Side-chain replacements in a minibinder against a flagellar brake protein

The starting design is a minibinder of 91 residues, modelled with its strands and loops lying against a strand-rich surface of the target, a flagellar brake protein from Nitrospinaceae. All structures and effects on binding described here are computed, and none has been measured.

Starting design: MIYYVDGDQVNDPEIRRLMERVTRALARELGLPERRVAIVDIDPDFGTAAFLLRDGRLVEVEYDEDEDGDITIRRITVLGRVKNYLPPEEQ

Target, possibly one domain of the full protein: MKVVTKNGLPLGLGIRVQSSVRGEQHRVSIRGWMDNQYIIADIPNFHGEVIRLAPQTGVTINYTIDGTFVSFKTAVLHTFYQAVSLMILDFPRNFETYNLRRHQRQRAHFPLAFSIEENAVSPKQGTIRDISIKGALIIHSDMLQKGDRVFLNFQLQTGNLANLPAEVRNIRVNKKNGSEQFVSGLQFLHPHDDQVRVLREFVETRLNDRRNLKRA

Backbone model:
Amino acid sequence: MKVVTKNGLPLGLGIRVQSSVRGEQHRVSIRGWMDNQYIIADIPNFHGEVIRLAPQTGVTINYTIDGTFVSFKTAVLHTFYQAVSLMILDFPRNFETYNLRRHQRQRAHFPLAFSIEENAVSPKQGTIRDISIKGALIIHSDMLQKGDRVFLNFQLQTGNLANLPAEVRNIRVNKKNGSEQFVSGLQFLHPHDDQVRVLREFVETRLNDRRNLKRA
Amino acid sequence: MIYYVDGDQVNDPEIRRLMERVTRALARELGLPERRVAIVDIDPDFGTAAFLLRDGRLVEVEYDEDEDGDITIRRITVLGRVKNYLPPEEQ
């Protein structure tokens, strides 16, 4: 996997720059890059004072994107101090990545039914926004409270999930397009082995698809 | 406080305040000053966060928030050790 360049480094991404000479960490923003050539970032400052980094100064770069922590070493190639204070960093050849969330959440867009009772006659309706083997984030229009227990019914490409119990971990209001809707984090409770396999297979399929789309 | 959270999360003042509260709670749990723990990710929807410790350990933190906004650390799991990380000089 290339250093986060597949989707680009978002302009304004906050990174931490740490000089090998001084060891100080400074937060700066990314301004641009070219794959395998360079990264452009703001020059660090401290209380409004520019922190000068000489060319060839070694630096360690740390940042988080999409739940992945990235760290690499590189060097300052050049600095500019005039109208805009910018530095050019060498593009890294090697980097470390760490998955900050043990169970990867996969973006999704599946309808679901949920209710306080198993096999309810008139279940509530919602949409899954993302899903992992441990839980799902759903969009819905119905009152729920933190700690509520619900049963979920939905279908994934890898199988059907019927009466999957879950607990509401958090609820927030999402005002988009002038409409109020709820976004709820649901933690699955003791899914059966068959349900776990359906969920795991779905997540693995999505991870494999993402790898196949990320062509170096 | 030094953190590496996704830019969108950093700009949300409610998320920023939550990050500060979770950081204080973790620092207290570990018996460290807050400057020795740096939050690098947070997932409020499920009550988890990630921190980079001064020695380069990257840890996952599970927390609970009560009705008063007080944070309790439930679990700390070491995710790995960042080899490139240079500890800040004593300052």

Binder V40, A50, L52, L58, L79 and V82 gather around a hydrophobic patch formed by target F69, Y98 and L100. The binder's acidic D41, D43, D45, E60 and D64 form salt bridges with target R101, R102, R105, R169 and R172, while loops near both ends of the binder add backbone hydrogen bonds. Each mutant is made from, and compared with, the template, meaning the best design so far.

What does A50I do in the binder's second strand? Predicted affinity stays about the same. Alanine rests against target L100, whereas the larger isoleucine only grazes it. Binder F46 and N84 gain contacts, but V40 and D41 lose theirs with target L100, so the added bulk seems to redistribute contacts without a net benefit. The starting design remains the template.

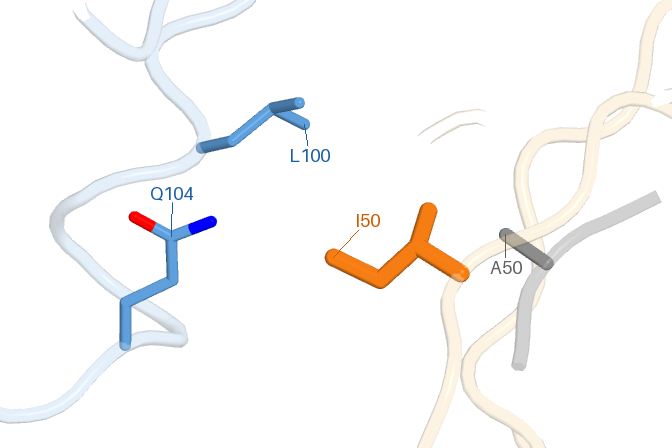
A50I beside target L100 and Q104, with the old side chain in gray, the new one in orange and target residues in blue. In every panel, a dashed line is a polar contact in that particular model; the text goes by what most predictions agree on, which may be fewer bonds.

Does V10A, in the first helix, matter? It is predicted to be harmless, with no gain, and is not kept. Valine only brushes target R27 and alanine has no lasting contact, so there is probably little to lose here.

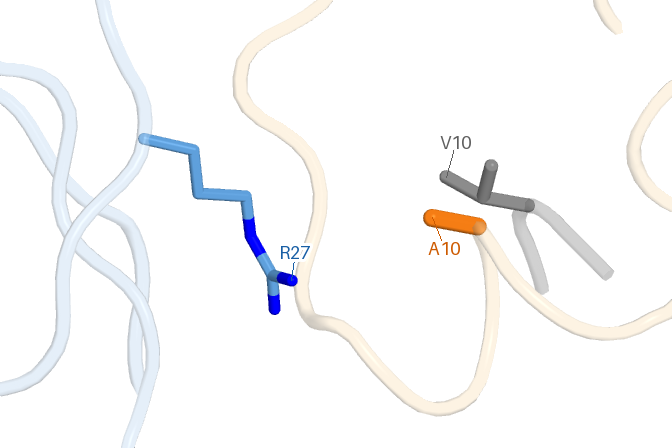
V10A shown with target R27.

How do D43W and E89N fare together? This mutant is predicted to bind more weakly and is dropped. In the first strand, binder D43 forms salt bridges with target R101 and R105, while tryptophan loses both and lies against target L100. The binder changes position, and its D41 also loses a bridge to target R101. Loop position 89 is marginal before and after. Lost charge pairing is the likely cause, although the two replacements are not tested separately.

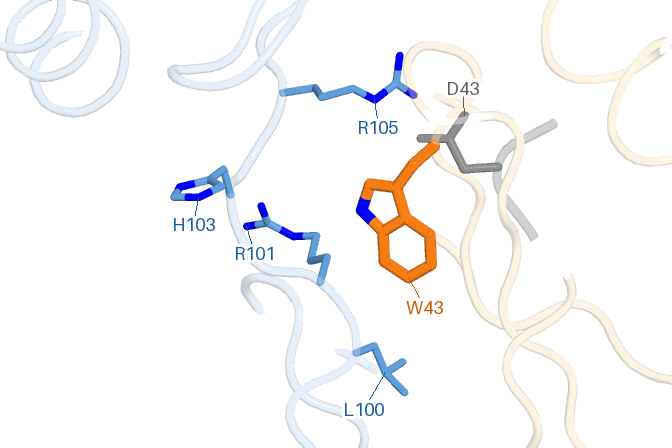
D43W among target L100, R101, H103 and R105.

What follows from E60V in the third strand? Affinity is expected to change little, and the template stands. Glutamate contacts target R102 and forms a salt bridge with it, whereas valine merely skims target L100. Binder Y3 and L86 gain interactions elsewhere. Either these compensate, or this bridge is worth little, as is common for charge pairs exposed to water.

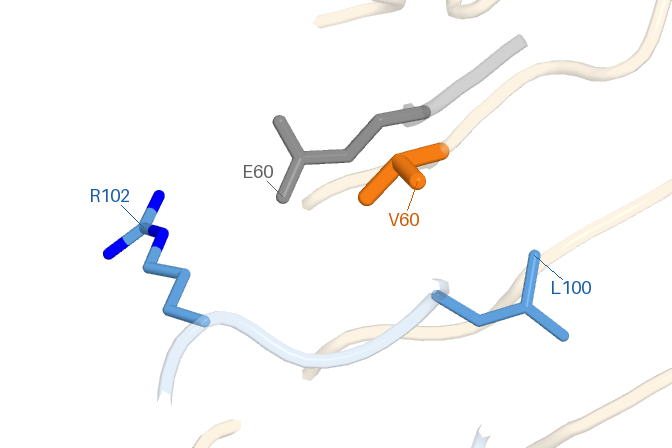
E60V with target L100 and R102.

What happens when I2P is combined with D41A? The pair is predicted to be neutral and is not carried forward. Proline in the binder's opening loop gives up the contact with target R16. Alanine in the first strand loses the bridge to target R101 and most of the contact with target L100. The binder settles differently, with a new hydrogen bond from its I39 backbone to target R16, and such gains may offset the losses.

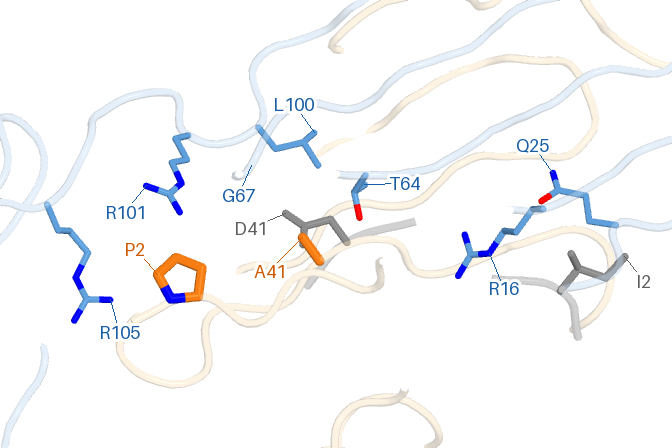
D41A and I2P with target residues including R16, L100, R101 and R105.

How does G47A, in the second strand, affect binding? Predicted affinity increases, and this mutant becomes the template. Glycine makes no persistent contact, but alanine reaches target R169. Salt bridges also appear between binder E65 and target K146, and between binder R74 and target E167. The methyl group offers a small packing surface and restricts the backbone, which may steady this part of the interface.

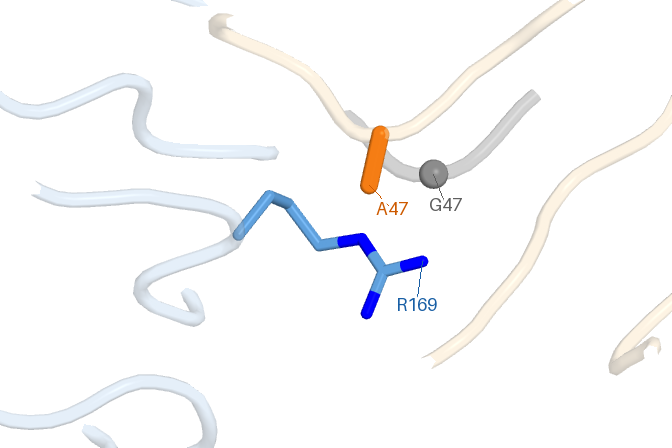
G47A next to target R169.

Does E89L, in the last loop, make a difference? The mutant is predicted to bind about as tightly as the template, which is retained. Glutamate lightly brushes target V21 and G23, and leucine does much the same with target R22 and G23. Hydrophobic character apparently finds little use at this fringe.

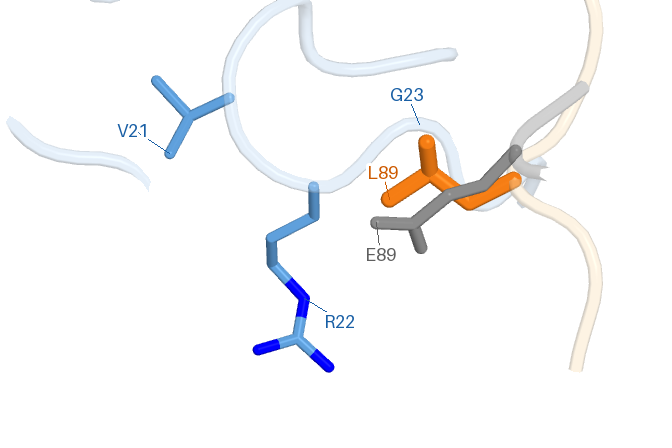
E89L near target V21, R22 and G23.

What about I42L in the first strand? Predicted affinity is essentially unchanged, so isoleucine stays. Its backbone forms a hydrogen bond with target R101, while leucine keeps only a faint contact with that residue. This bond therefore seems dispensable.

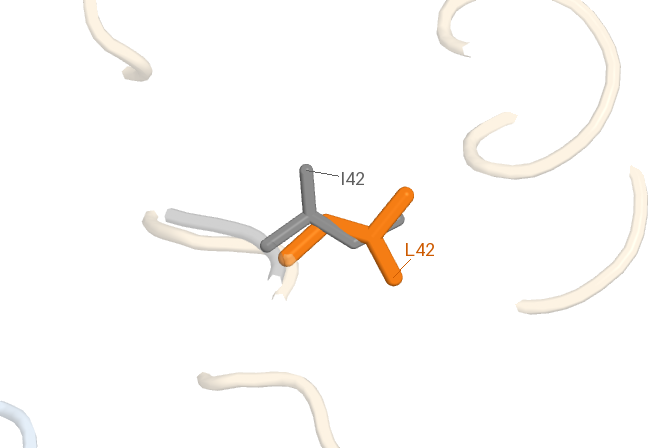
I42L, with no target residue close enough to be drawn.

What is the effect of Q9E together with V82L? They are predicted to be neither helpful nor harmful, and neither is kept. Binder position 9, in the first helix, stays clear of the target. In the last loop, leucine preserves the contacts of valine with target F69 and Y98 and adds target S71. The aromatic patch appears to accept either aliphatic side chain.

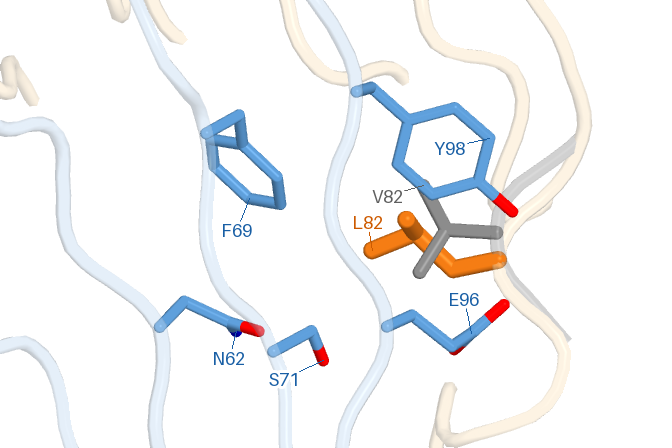
V82L with target residues including F69, S71 and Y98.

How does the template respond to R74L with K83V? The combination is expected to reduce affinity and is set aside. In the fourth strand, binder R74 bridges to target E167, despite sitting near the positive charge of target R169. Leucine removes both the attraction and the possible repulsion, and binder A47 and D64 lose their interactions with target R169. Loop position 83 keeps its backbone hydrogen bond to target E96. This points toward R74L as the cause, without isolating it.

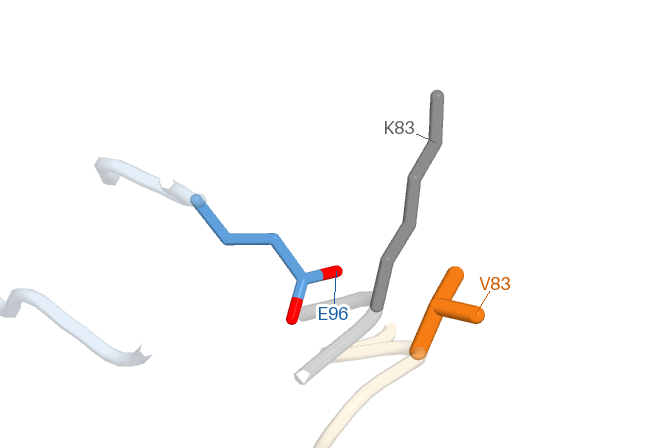
K83V beside target E96.

What does E89W bring to the last loop? Predicted affinity holds level, and the template is unchanged. Tryptophan lies against target R22 and G23, where glutamate makes only glancing contact with the same loop. More contact at the edge of an interface need not mean tighter predicted binding.

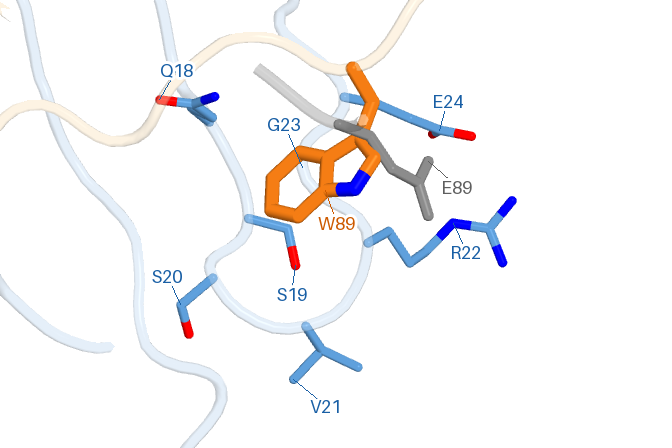
E89W along the target stretch from Q18 to E24.

What comes of pairing L52I with P88E? The mutant is predicted to bind more tightly, and both replacements enter the template. In the second strand, isoleucine meets target F69 as leucine does. In the last loop, proline scarcely reaches target Q18 and G23, but glutamate forms a hydrogen bond with target Q25. Nearby, binder Y85 gains contact with target Q18 and Q25, and the binder's N84 backbone bonds to target K73. A better-seated loop is a plausible explanation, though either replacement could contribute.

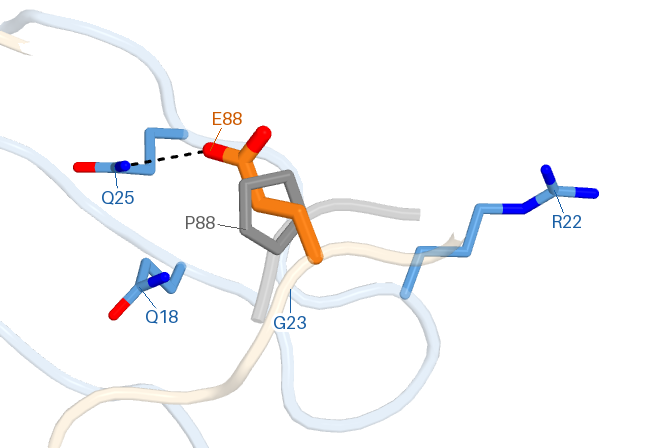
P88E with target Q18, R22, G23 and Q25.

How does E60H fare in the third strand? It is predicted to be helpful and joins the template. The salt bridge to target R102 gives way to packing between histidine and that arginine. A flat ring can stack against a guanidinium group, which might explain why histidine helps where valine, on an earlier template, makes no difference. An opposite charge is not always the favored partner for an arginine.

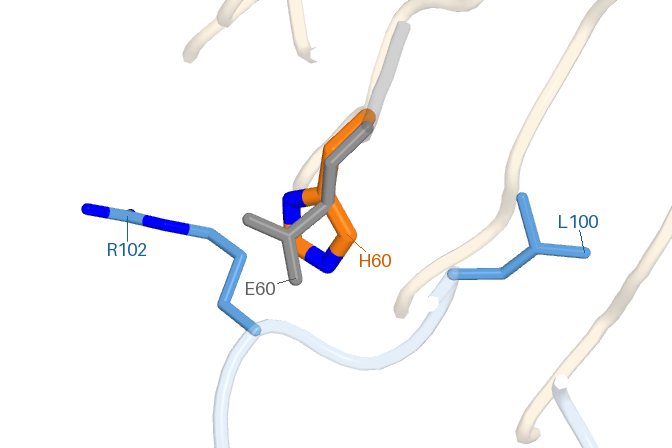
E60H beside target L100 and R102.

What do I39V and D41F do in the first strand? Together they are expected to enhance affinity, and both are carried forward. Binder position 39 has no stable target contact with either side chain. Phenylalanine gives up the aspartate's salt bridge but spreads across target T64, G67, L100 and R101. The surface it covers may outweigh the lost bridge and the contacts shed by binder V40, I42 and D43. An indirect contribution from I39V cannot be excluded.

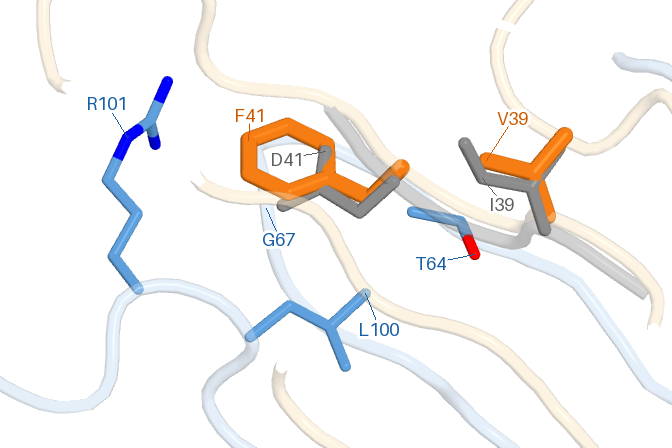
D41F and I39V with target T64, G67, L100 and R101.

What is the result of L58R in the third strand? Predicted affinity decreases sharply, and the template keeps its leucine. That side chain touches target F69, Y98 and L100, while arginine retains only the tyrosine contact. Backbone hydrogen bonds from binder V40 to target T64 and from binder N84 to target K73 also disappear. A long, charged side chain probably fits this hydrophobic patch poorly and is costly to remove from water.

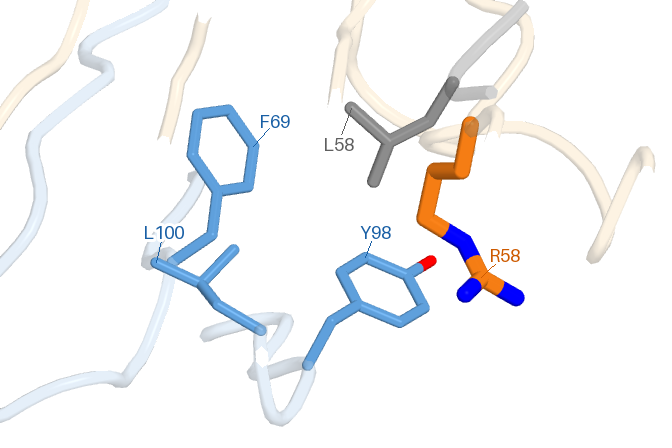
L58R against target F69, Y98 and L100.

And what of F41L combined with L86F? This mutant is predicted to bind much more weakly and is discarded. At binder position 41, leucine keeps target L100 but loses target T64, G67 and R101. In the last loop, phenylalanine contacts target Q18 and K73, but the backbone hydrogen bond to that glutamine is gone. Binder V40 also loses its bond to target T64, and binder D43 its bridge to target R101. Both sites give something up, so the decline cannot be assigned to one.

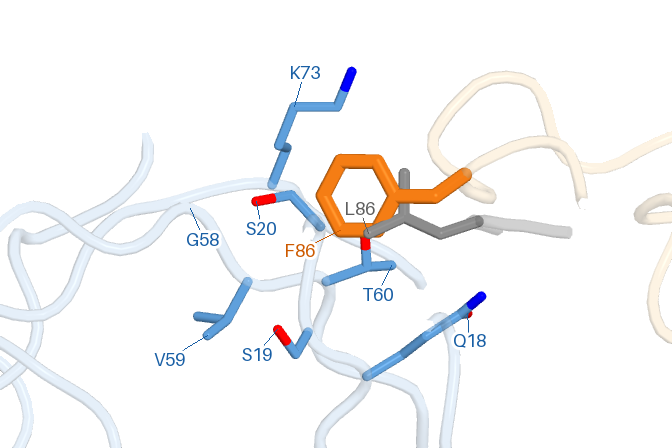
L86F with target residues including Q18, T60 and K73.

The best design overall carries I39V, D41F, G47A, L52I, E60H and P88E. It is predicted to bind far more tightly than the starting design, and its interface is modelled with confidence.

Final design: MIYYVDGDQVNDPEIRRLMERVTRALARELGLPERRVAVVFIDPDFATAAFILRDGRLVHVEYDEDEDGDITIRRITVLGRVKNYLPEEEQ

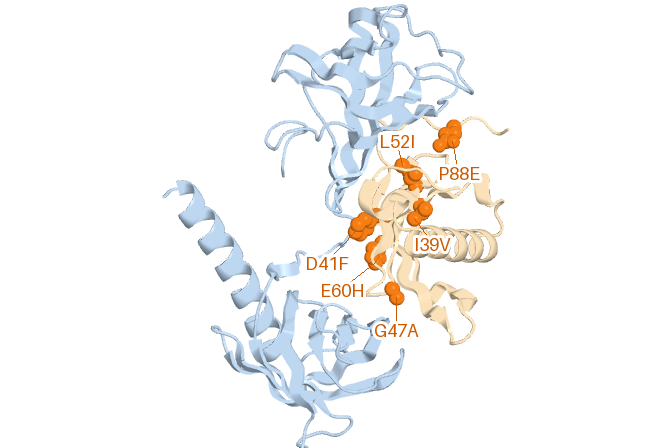
The whole final complex, with the target in pale blue, the binder in pale orange and side chains that differ from the start as orange spheres.

Against this target, the predictions favor hydrophobic cover for target F69, Y98 and L100. Leucine at binder position 58 is central, supported by aliphatic side chains at 40, 52 and 82, with phenylalanine at 41 extending the cover toward target T64 and R101. Binder F46 occupies a second patch around target L137. Alanine is favored over glycine at binder position 47, facing target R169, and histidine over glutamate at 60, facing target R102.

Around these contacts, the favored design keeps acids at binder positions 43, 45, 64 and 65 for the target's basic residues, and arginine at 74 for target E167. Its last loop is held by backbone hydrogen bonds, by binder N84 and Y85, and by glutamate at 88 reaching target Q25. The replacements tried at binder positions 10, 42, 50 and 89 offer no predicted gain. The predictions argue most clearly against arginine at binder position 58. With less certainty, because the evidence comes from paired replacements, they also argue against exchanging the charges at 43 or 74 for hydrophobic side chains, and against shrinking 41 while enlarging 86.